User: The target is the YolD-like protein from Brevibacillus.

Target sequence: MASKKDDIFGSMRFVLPEHRVLYVEHLEDEKLVPLPILEEDEMQEINSMMHESIHSNQAVRVNWWRSTKGELGIVDEASGWVQKIDMINQRVKLMNQEEVHWINMNQLLRMRWM

Starting binder: SPIIDALYWALWKLLEPLLEALKAAGLSYEEAREIMDYAQKKMYEYVGEVEKVVEEAERRRRQ

Predicted starting complex, target first:
């Protein structure tokens, strides 16, 4: 299987990048981005929503950046409640029934009400 | 509400020099955390009070 996959994948690079294995690997690499830069009003809106979520116990959908390769990373998404805002470590705790996420505040990209 | 957004932003930014002063004073993580938690709680109480006043003022304008 491995040698067959290697030969097939090499040939497919020249003809069609749609081969499932090669395509999946390219998608993961092609999704890598540096930390996005937000406008000030975007940062203010996120700030208000995180405070309102914890204060009023309202669910949010959150997008954030996570480093995976040096200065590059991916954008993650999860829904839940802001359970804690840790100003000392500059992190936000987003929690739902399945997961707990500690997200660096400077890596928050978007927050929307559920 | 852009008014409440601006208020949260201003108050949150004011907490930064407080944290820096606590670090400079050599407080432990736990000591600083307790103080910052109290400051944050007070910020929410204050924003809530201001929001009520703003909402009442807006309600009066519509009547």
């Amino acid at each position: 299987m491995a040698s067959k996959k290697d030969d097939i994948f090499g040939s497919m690079r020249f003809v069609l990048p749609e081969h499932r294995v090669l395509y999946v690997e390219h998608l993961e690499d092609e999704k890598l981005v540096p930390l996005p830069i937000l406008e000030e009003d975007e940062m203010q809106e996120i700030n208000s929503m995180m405070h309102e979520s914890i204060h009023s116990n309202q669910a949010v959908r959150v997008n954030w950046w996570r480093s995976t390769k040096g200065e590059l990373g991916i954008v993650d998404e999860a829904s839940g409640w802001v359970q804690k805002i840790d100003m000392i470590n500059q992190r936000v705790k987003l929690m739902n029934q399945e997961e707990v996420h500690w997200i660096n505040m400077n890596q928050l990209l978007r927050m929307r009400w559920m | 509400s852009p008014i409440i957004d601006a208020l949260y932003w201003a108050l949150w930014k004011l907490l930064e020099p407080l944290l820096e002063a606590l670090k400079a004073a050599g407080l432990s993580y736990e000591e600083a955390r307790e103080i910052m938690d109290y400051a944050q709680k007070k910020m929410y109480e204050y924003v809530g009070e201001v929001e009520k006043v703003v909402e009442e003022a807006e309600r009066r304008r519509r009547q």

All structures and changes in binding here are predicted, not measured.

The first step changes the binder by E16F and R33Q. Tell me if that compromises binding.

Model: It doesn't; predicted binding strengthens, and this becomes the template. Phe16 keeps the glutamate's contact with target Met87 and adds Met105, a suitably greasy neighbour. Binder Arg33 sits near the target's positive Lys84, so neutral glutamine probably relieves repulsion. This step alone cannot divide the credit.

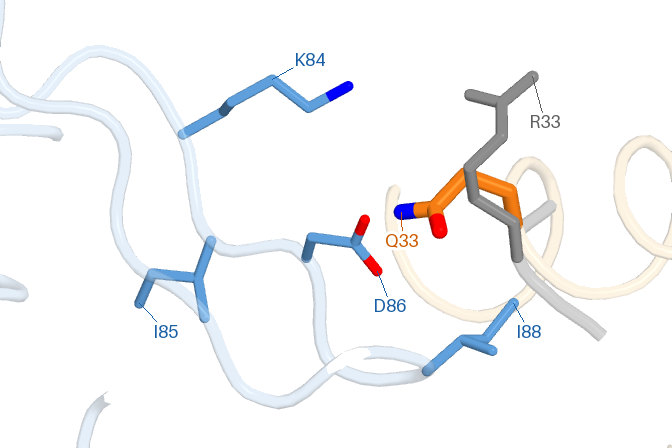
R33Q beside target Lys84, Ile85, Asp86 and Ile88, with the old side chain gray, the new one orange and target residues blue. Throughout, dashed lines are the polar contacts of just the one model drawn; only those that persist from model to model count as bonds in the text.

User: Is it correct that A6K with F16Q outperforms the template?

Model: No, predicted performance is on par, so the template stays. Binder position 6 only grazes target Gln44 either way. Gln16 trades packing against target Met87 and Met105 for a hydrogen bond to Gln90, perhaps an even exchange.

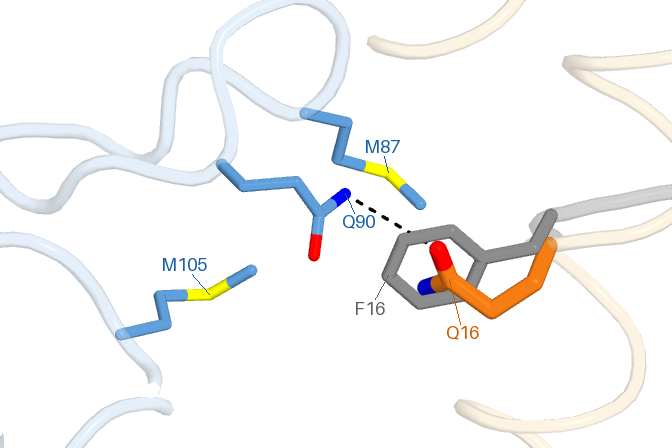
F16Q with target Met87, Gln90 and Met105.

User: Does the Y29R variant bind more tightly than the template?

Model: No, less tightly in the prediction. Arginine still rests against target Ile88, but its hydrogen bond goes to Asp86's neighbour in space, Asn89, instead of Asp86. Tyrosine's rigid ring may cover the isoleucine better than a flexible, charged chain.

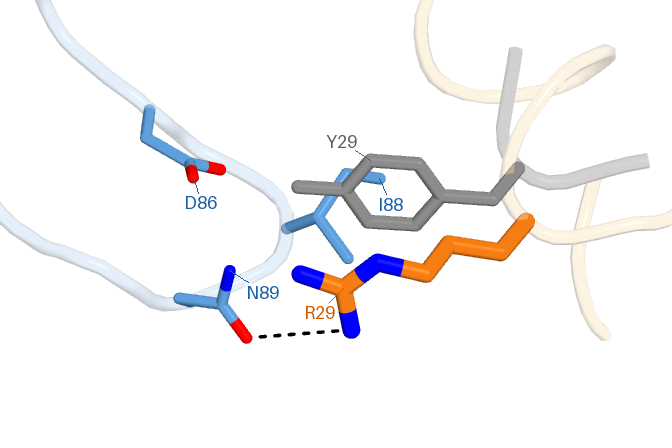
Y29R with target Asp86, Ile88 and Asn89.

User: Describe the binding consequence of Y29E with Y44Q.

Model: Decline, predicted to be large. Binder Glu29 loses the hydrogen bond to target Asp86. Binder Gln44 still bonds to target His51 but gives up packing against His51, Ile54 and His55. Either loss could contribute.

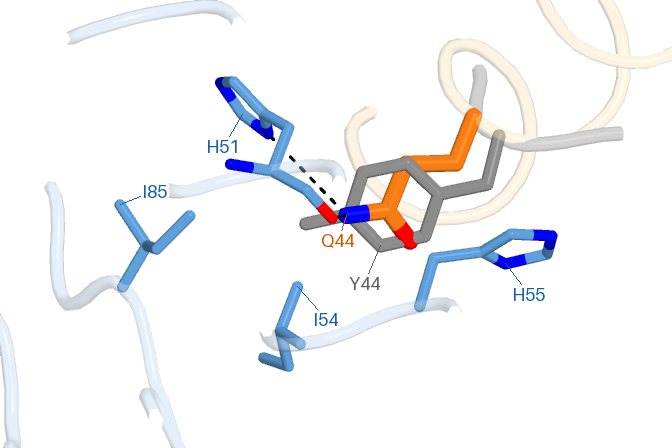
Y44Q with target His51, Ile54, His55 and Ile85.

User: Is L19G with Q40T a gain-of-affinity pair?

Model: No, it reduces predicted affinity. Leu19, on the binder's first helix, lies against target Met87 and Ile88, whereas glycine hardly reaches Ile88 and generally destabilizes helices. Binder position 40 makes only glancing contact either way, so the lost leucine is the likelier cause, though it isn't isolated.

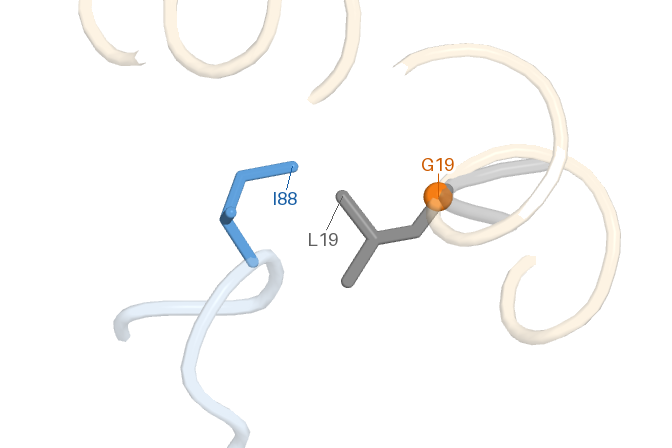
L19G near target Ile88, with the old binder laid onto the new pose.

User: Tell me if the reversal Q33R compromises binding.

Model: Yes, predicted binding is compromised. Arginine again brings positive charge near target Lys84, and binder Tyr29 loses its hydrogen bond to target Asp86. Since this change comes alone, it shows that the template's Gln33 contributes in its own right.

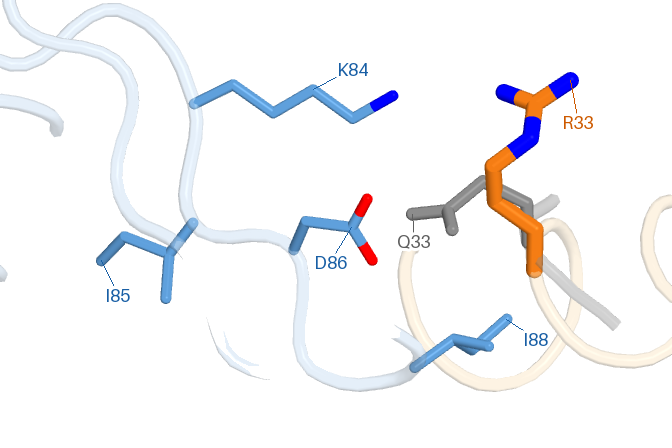
Q33R with target Lys84, Ile85, Asp86 and Ile88.

User: Is it fair to say A6D outperforms the template?

Model: No, it is predicted to underperform badly. Binder Ala6 only brushes target Gln44, and the variant has no reliable placement, so contacts don't explain the drop. Repulsion from the acidic residues along that target helix is one possibility.

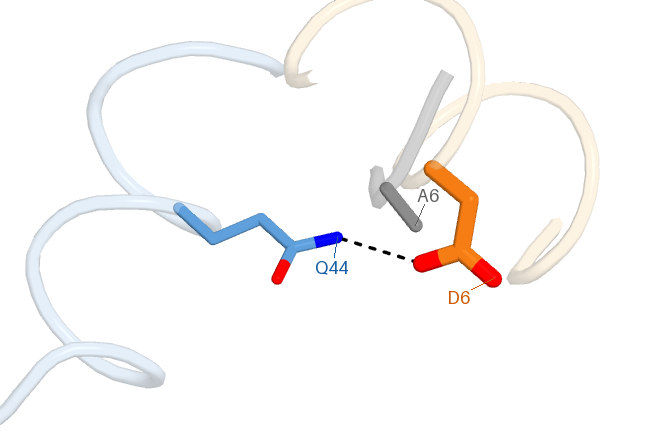
A6D with target Gln44.

User: Does F16E with Y29R bind more tightly?

Model: No, it is expected to bind far less tightly. Binder Glu16 scarcely meets target Met87, where phenylalanine covers both Met87 and Met105. Binder Arg29 keeps target Ile88 but lacks the bond to Asp86. Y29R is already unfavorable alone, and losing the methionine packing seems to compound it.

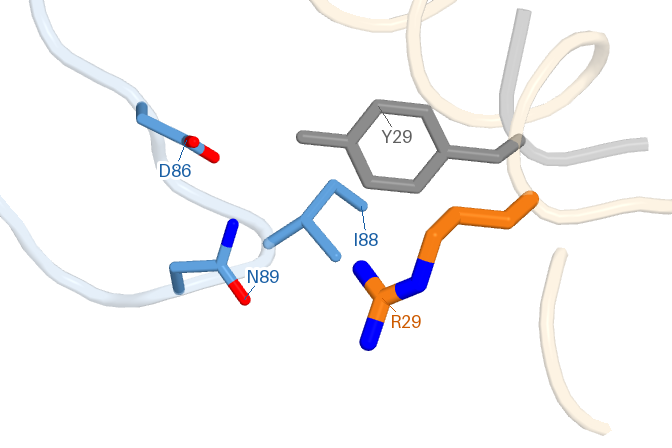
Y29R with target Asp86, Ile88 and Asn89.

User: What follows from W12Y with Q40I?

Model: Decline, and the predicted fall is steep. Binder Trp12 spans target Asn47, Met50, His51, Ile85, Met87 and Met105, while binder Gln40 only skims the surface. A smaller ring may fill that broad site poorly, but the variant's position is too uncertain to tell, and the isoleucine could also matter.

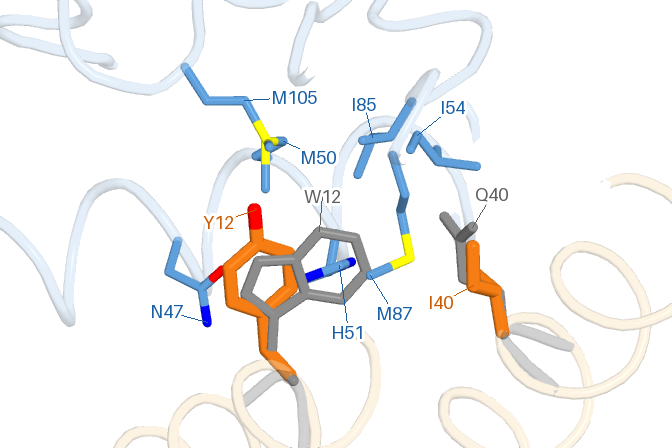
W12Y and Q40I laid onto the template's pose, with target Asn47, Met50, His51, Ile54, Ile85, Met87 and Met105.

User: Does Y8W with Y29E gain affinity?

Model: No, computed affinity falls. Binder Trp8 keeps target His51 and the hydrogen bond to Glu52, exchanging Ser48 for His55. Binder Glu29 loses the bond to target Asp86, as one acid is a poor partner for another. The two effects can't be separated here.

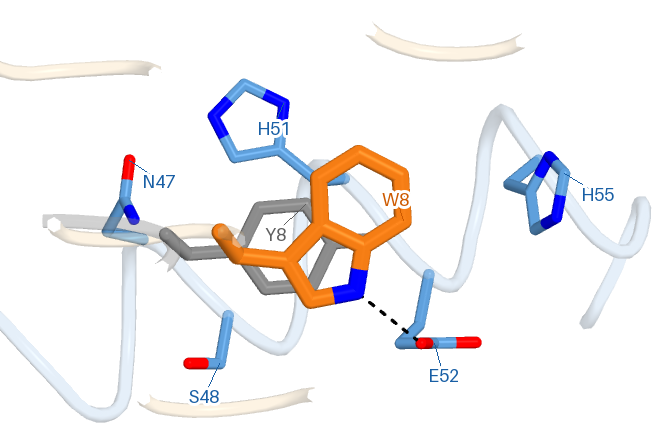
Y8W with target Asn47, Ser48, His51, Glu52 and His55.

User: Tell me if Y8H with Y44A compromises binding.

Model: Yes, modelled binding weakens. Binder His8 still meets target Ser48 and His51 but loses Glu52. Binder Ala44 is too short to keep any steady contact with target His51, Ile54 or His55. Both changes plausibly loosen the hold on this target helix.

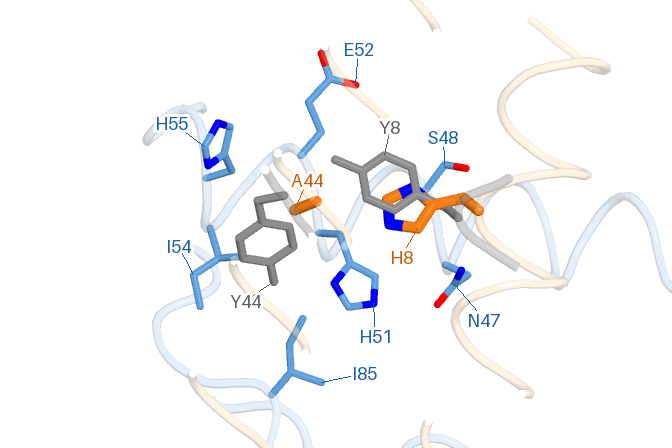
Y8H and Y44A with target Ser48, His51, Glu52, Ile54 and His55 among the residues drawn.

User: Is it correct that Y8W with F16E outperforms the template?

Model: No, it underperforms by a wide predicted margin. Binder Trp8 bonds to target Glu52 and adds a backbone hydrogen bond with Asn47, but binder Glu16 gives up the packing against target Met87 and Met105. Both pairs containing F16E fare very poorly, suggesting that an acid suits this hydrophobic patch badly.

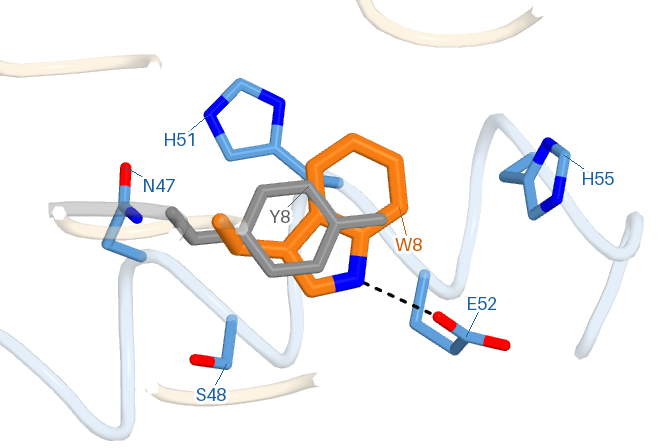
Y8W with target Asn47, Ser48, His51, Glu52 and His55.

User: Does D5N with W12N bind more tightly?

Model: No, less tightly, by the prediction. Binder Asn5 keeps the bond to target Ser48 and turns a like-charge encounter with Glu45 into a hydrogen bond. Binder Asn12 bonds to target Asn47 and His51 but leaves Met50, Ile85, Met87 and Met105 behind. The polar gains apparently can't replace tryptophan's hydrophobic coverage.

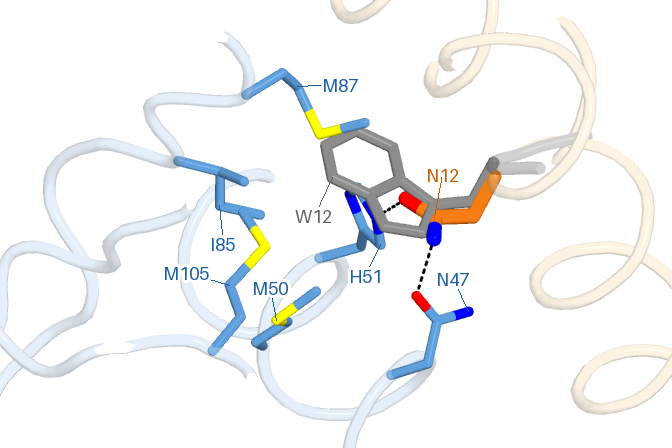
W12N with target Asn47, Met50, His51, Ile85, Met87 and Met105.

User: Describe the binding consequence of Y44R.

Model: Improvement, predicted to be large, so Arg44 joins Phe16 and Gln33 in the template. From the binder's second helix, arginine matches tyrosine's hydrogen bond to target His51 and its packing against His51, Ile54 and His55, as a long chain with a polar tip can.

Elsewhere, binder Gln33 now bonds to target Asp86 and leans on Ile88, while binder Tyr29 switches its bond from target Asp86 to Asn89. The helix may seat better, since the local contacts alone don't explain the gain.

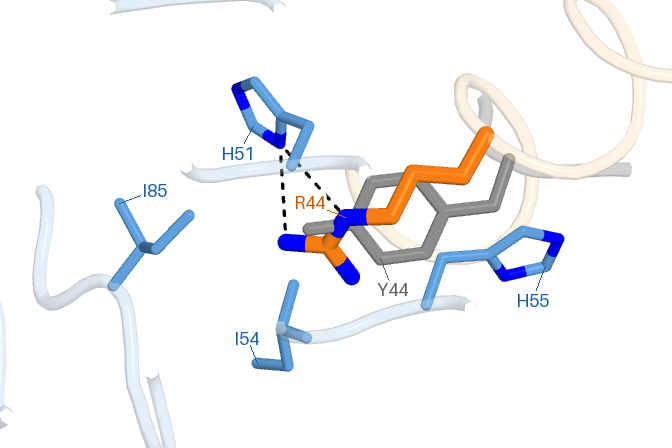
Y44R with target His51, Ile54, His55 and Ile85.

User: Is Y8W alone a gain-of-affinity change?

Model: No, it sharply reduces predicted affinity. Binder Trp8 keeps target Ser48 and His51 but loses both packing and bonding with Glu52. Target His51 also loses its hydrogen bond from binder Arg44 and its contact with binder Met43. The bulkier ring may disturb its neighbours.

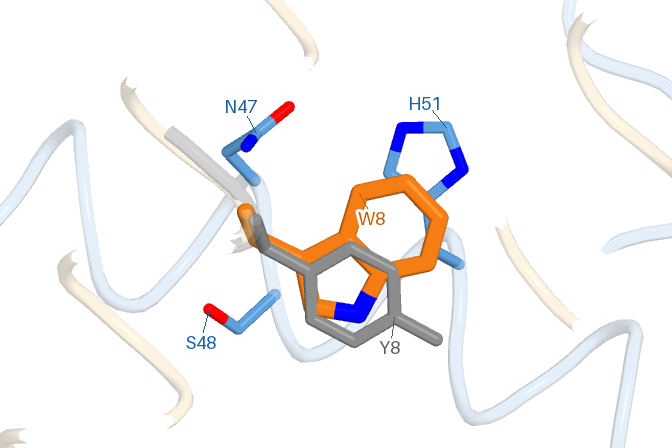
Y8W with target Asn47, Ser48 and His51, the old binder laid onto the new pose.

User: Tell me if Q40W compromises binding.

Model: Yes, severely in the prediction. In this template, binder Gln40 hydrogen-bonds to the backbone of target Ile85 and nestles against Ile85 and Met87. Tryptophan may be too large there, though no dependable complex emerges to confirm it.

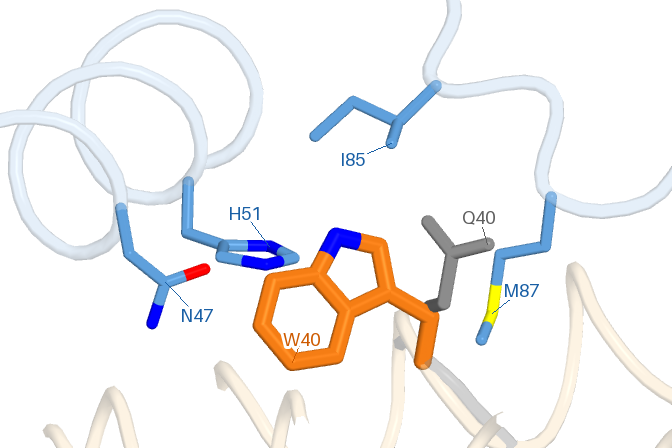
Q40W laid onto the template's pose, with target Asn47, His51, Ile85 and Met87.

User: Would you say D5Q with Y8S outperforms the template?

Model: No, it is predicted to fall far short. The template's Asp5 bonds to target Ser48, and its Tyr8 covers target Ser48, His51 and Glu52. Serine is probably too small for that role, but the variant can't be placed reliably, and neither change is isolated.

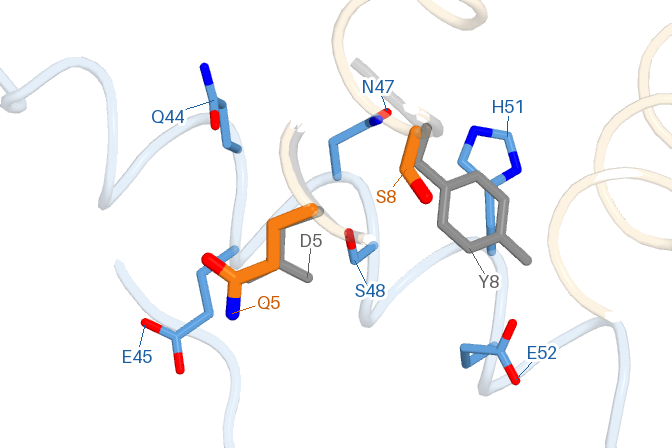
Y8S and D5Q laid onto the template's pose, with target Gln44, Glu45, Asn47, Ser48, His51 and Glu52.

User: Does the L15F variant bind more tightly?

Model: No, far less tightly as modelled. Binder Leu15 sits against target Met87, which several other binder side chains surround. A rigid ring might crowd them, but the variant's own contacts are uncertain.

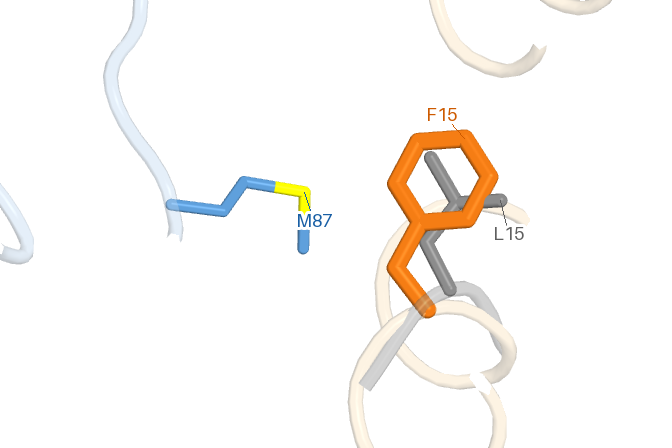
L15F laid onto the template's pose, with target Met87.

User: Which design is best overall?

Model: The one carrying E16F, R33Q and Y44R, which is predicted to bind far better than the start and has a confidently modelled interface.

Its sequence: SPIIDALYWALWKLLFPLLEALKAAGLSYEEAQEIMDYAQKKMREYVGEVEKVVEEAERRRRQ

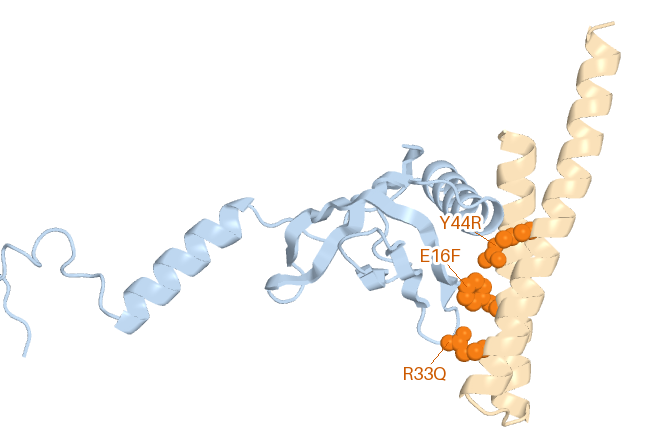
The whole final complex, with the target pale blue, the binder pale orange and the side chains from E16F, R33Q and Y44R as orange spheres.

User: What does this target want from a binder?

Model: The predictions favor hydrophobic cover around target Met87 and Ile88, and a mix of packing and hydrogen bonds around target His51. On the binder's first helix, that means Tyr8 reaching target Glu52, broad Trp12 bridging both areas, and leucines at 15 and 19. Binder Asp5 and Trp9 add contacts along the target helix. Phenylalanine suits binder position 16, though glutamine does about as well when paired with A6K.

On the second helix, they favor aromatic Tyr29, neutral Gln33 near target Lys84, Gln40 for a bond to the target's backbone, and above all the long, polar-tipped Arg44. Binder Asp37 offers target Lys84 a salt bridge.

They argue against arginine at binder positions 29 and 33, aspartate at 6, and added bulk at 8, 15 and 40. With less certainty, because the evidence comes from paired changes, they also disfavor acids at 16 and 29 and smaller side chains at 8, 12, 19 and 44.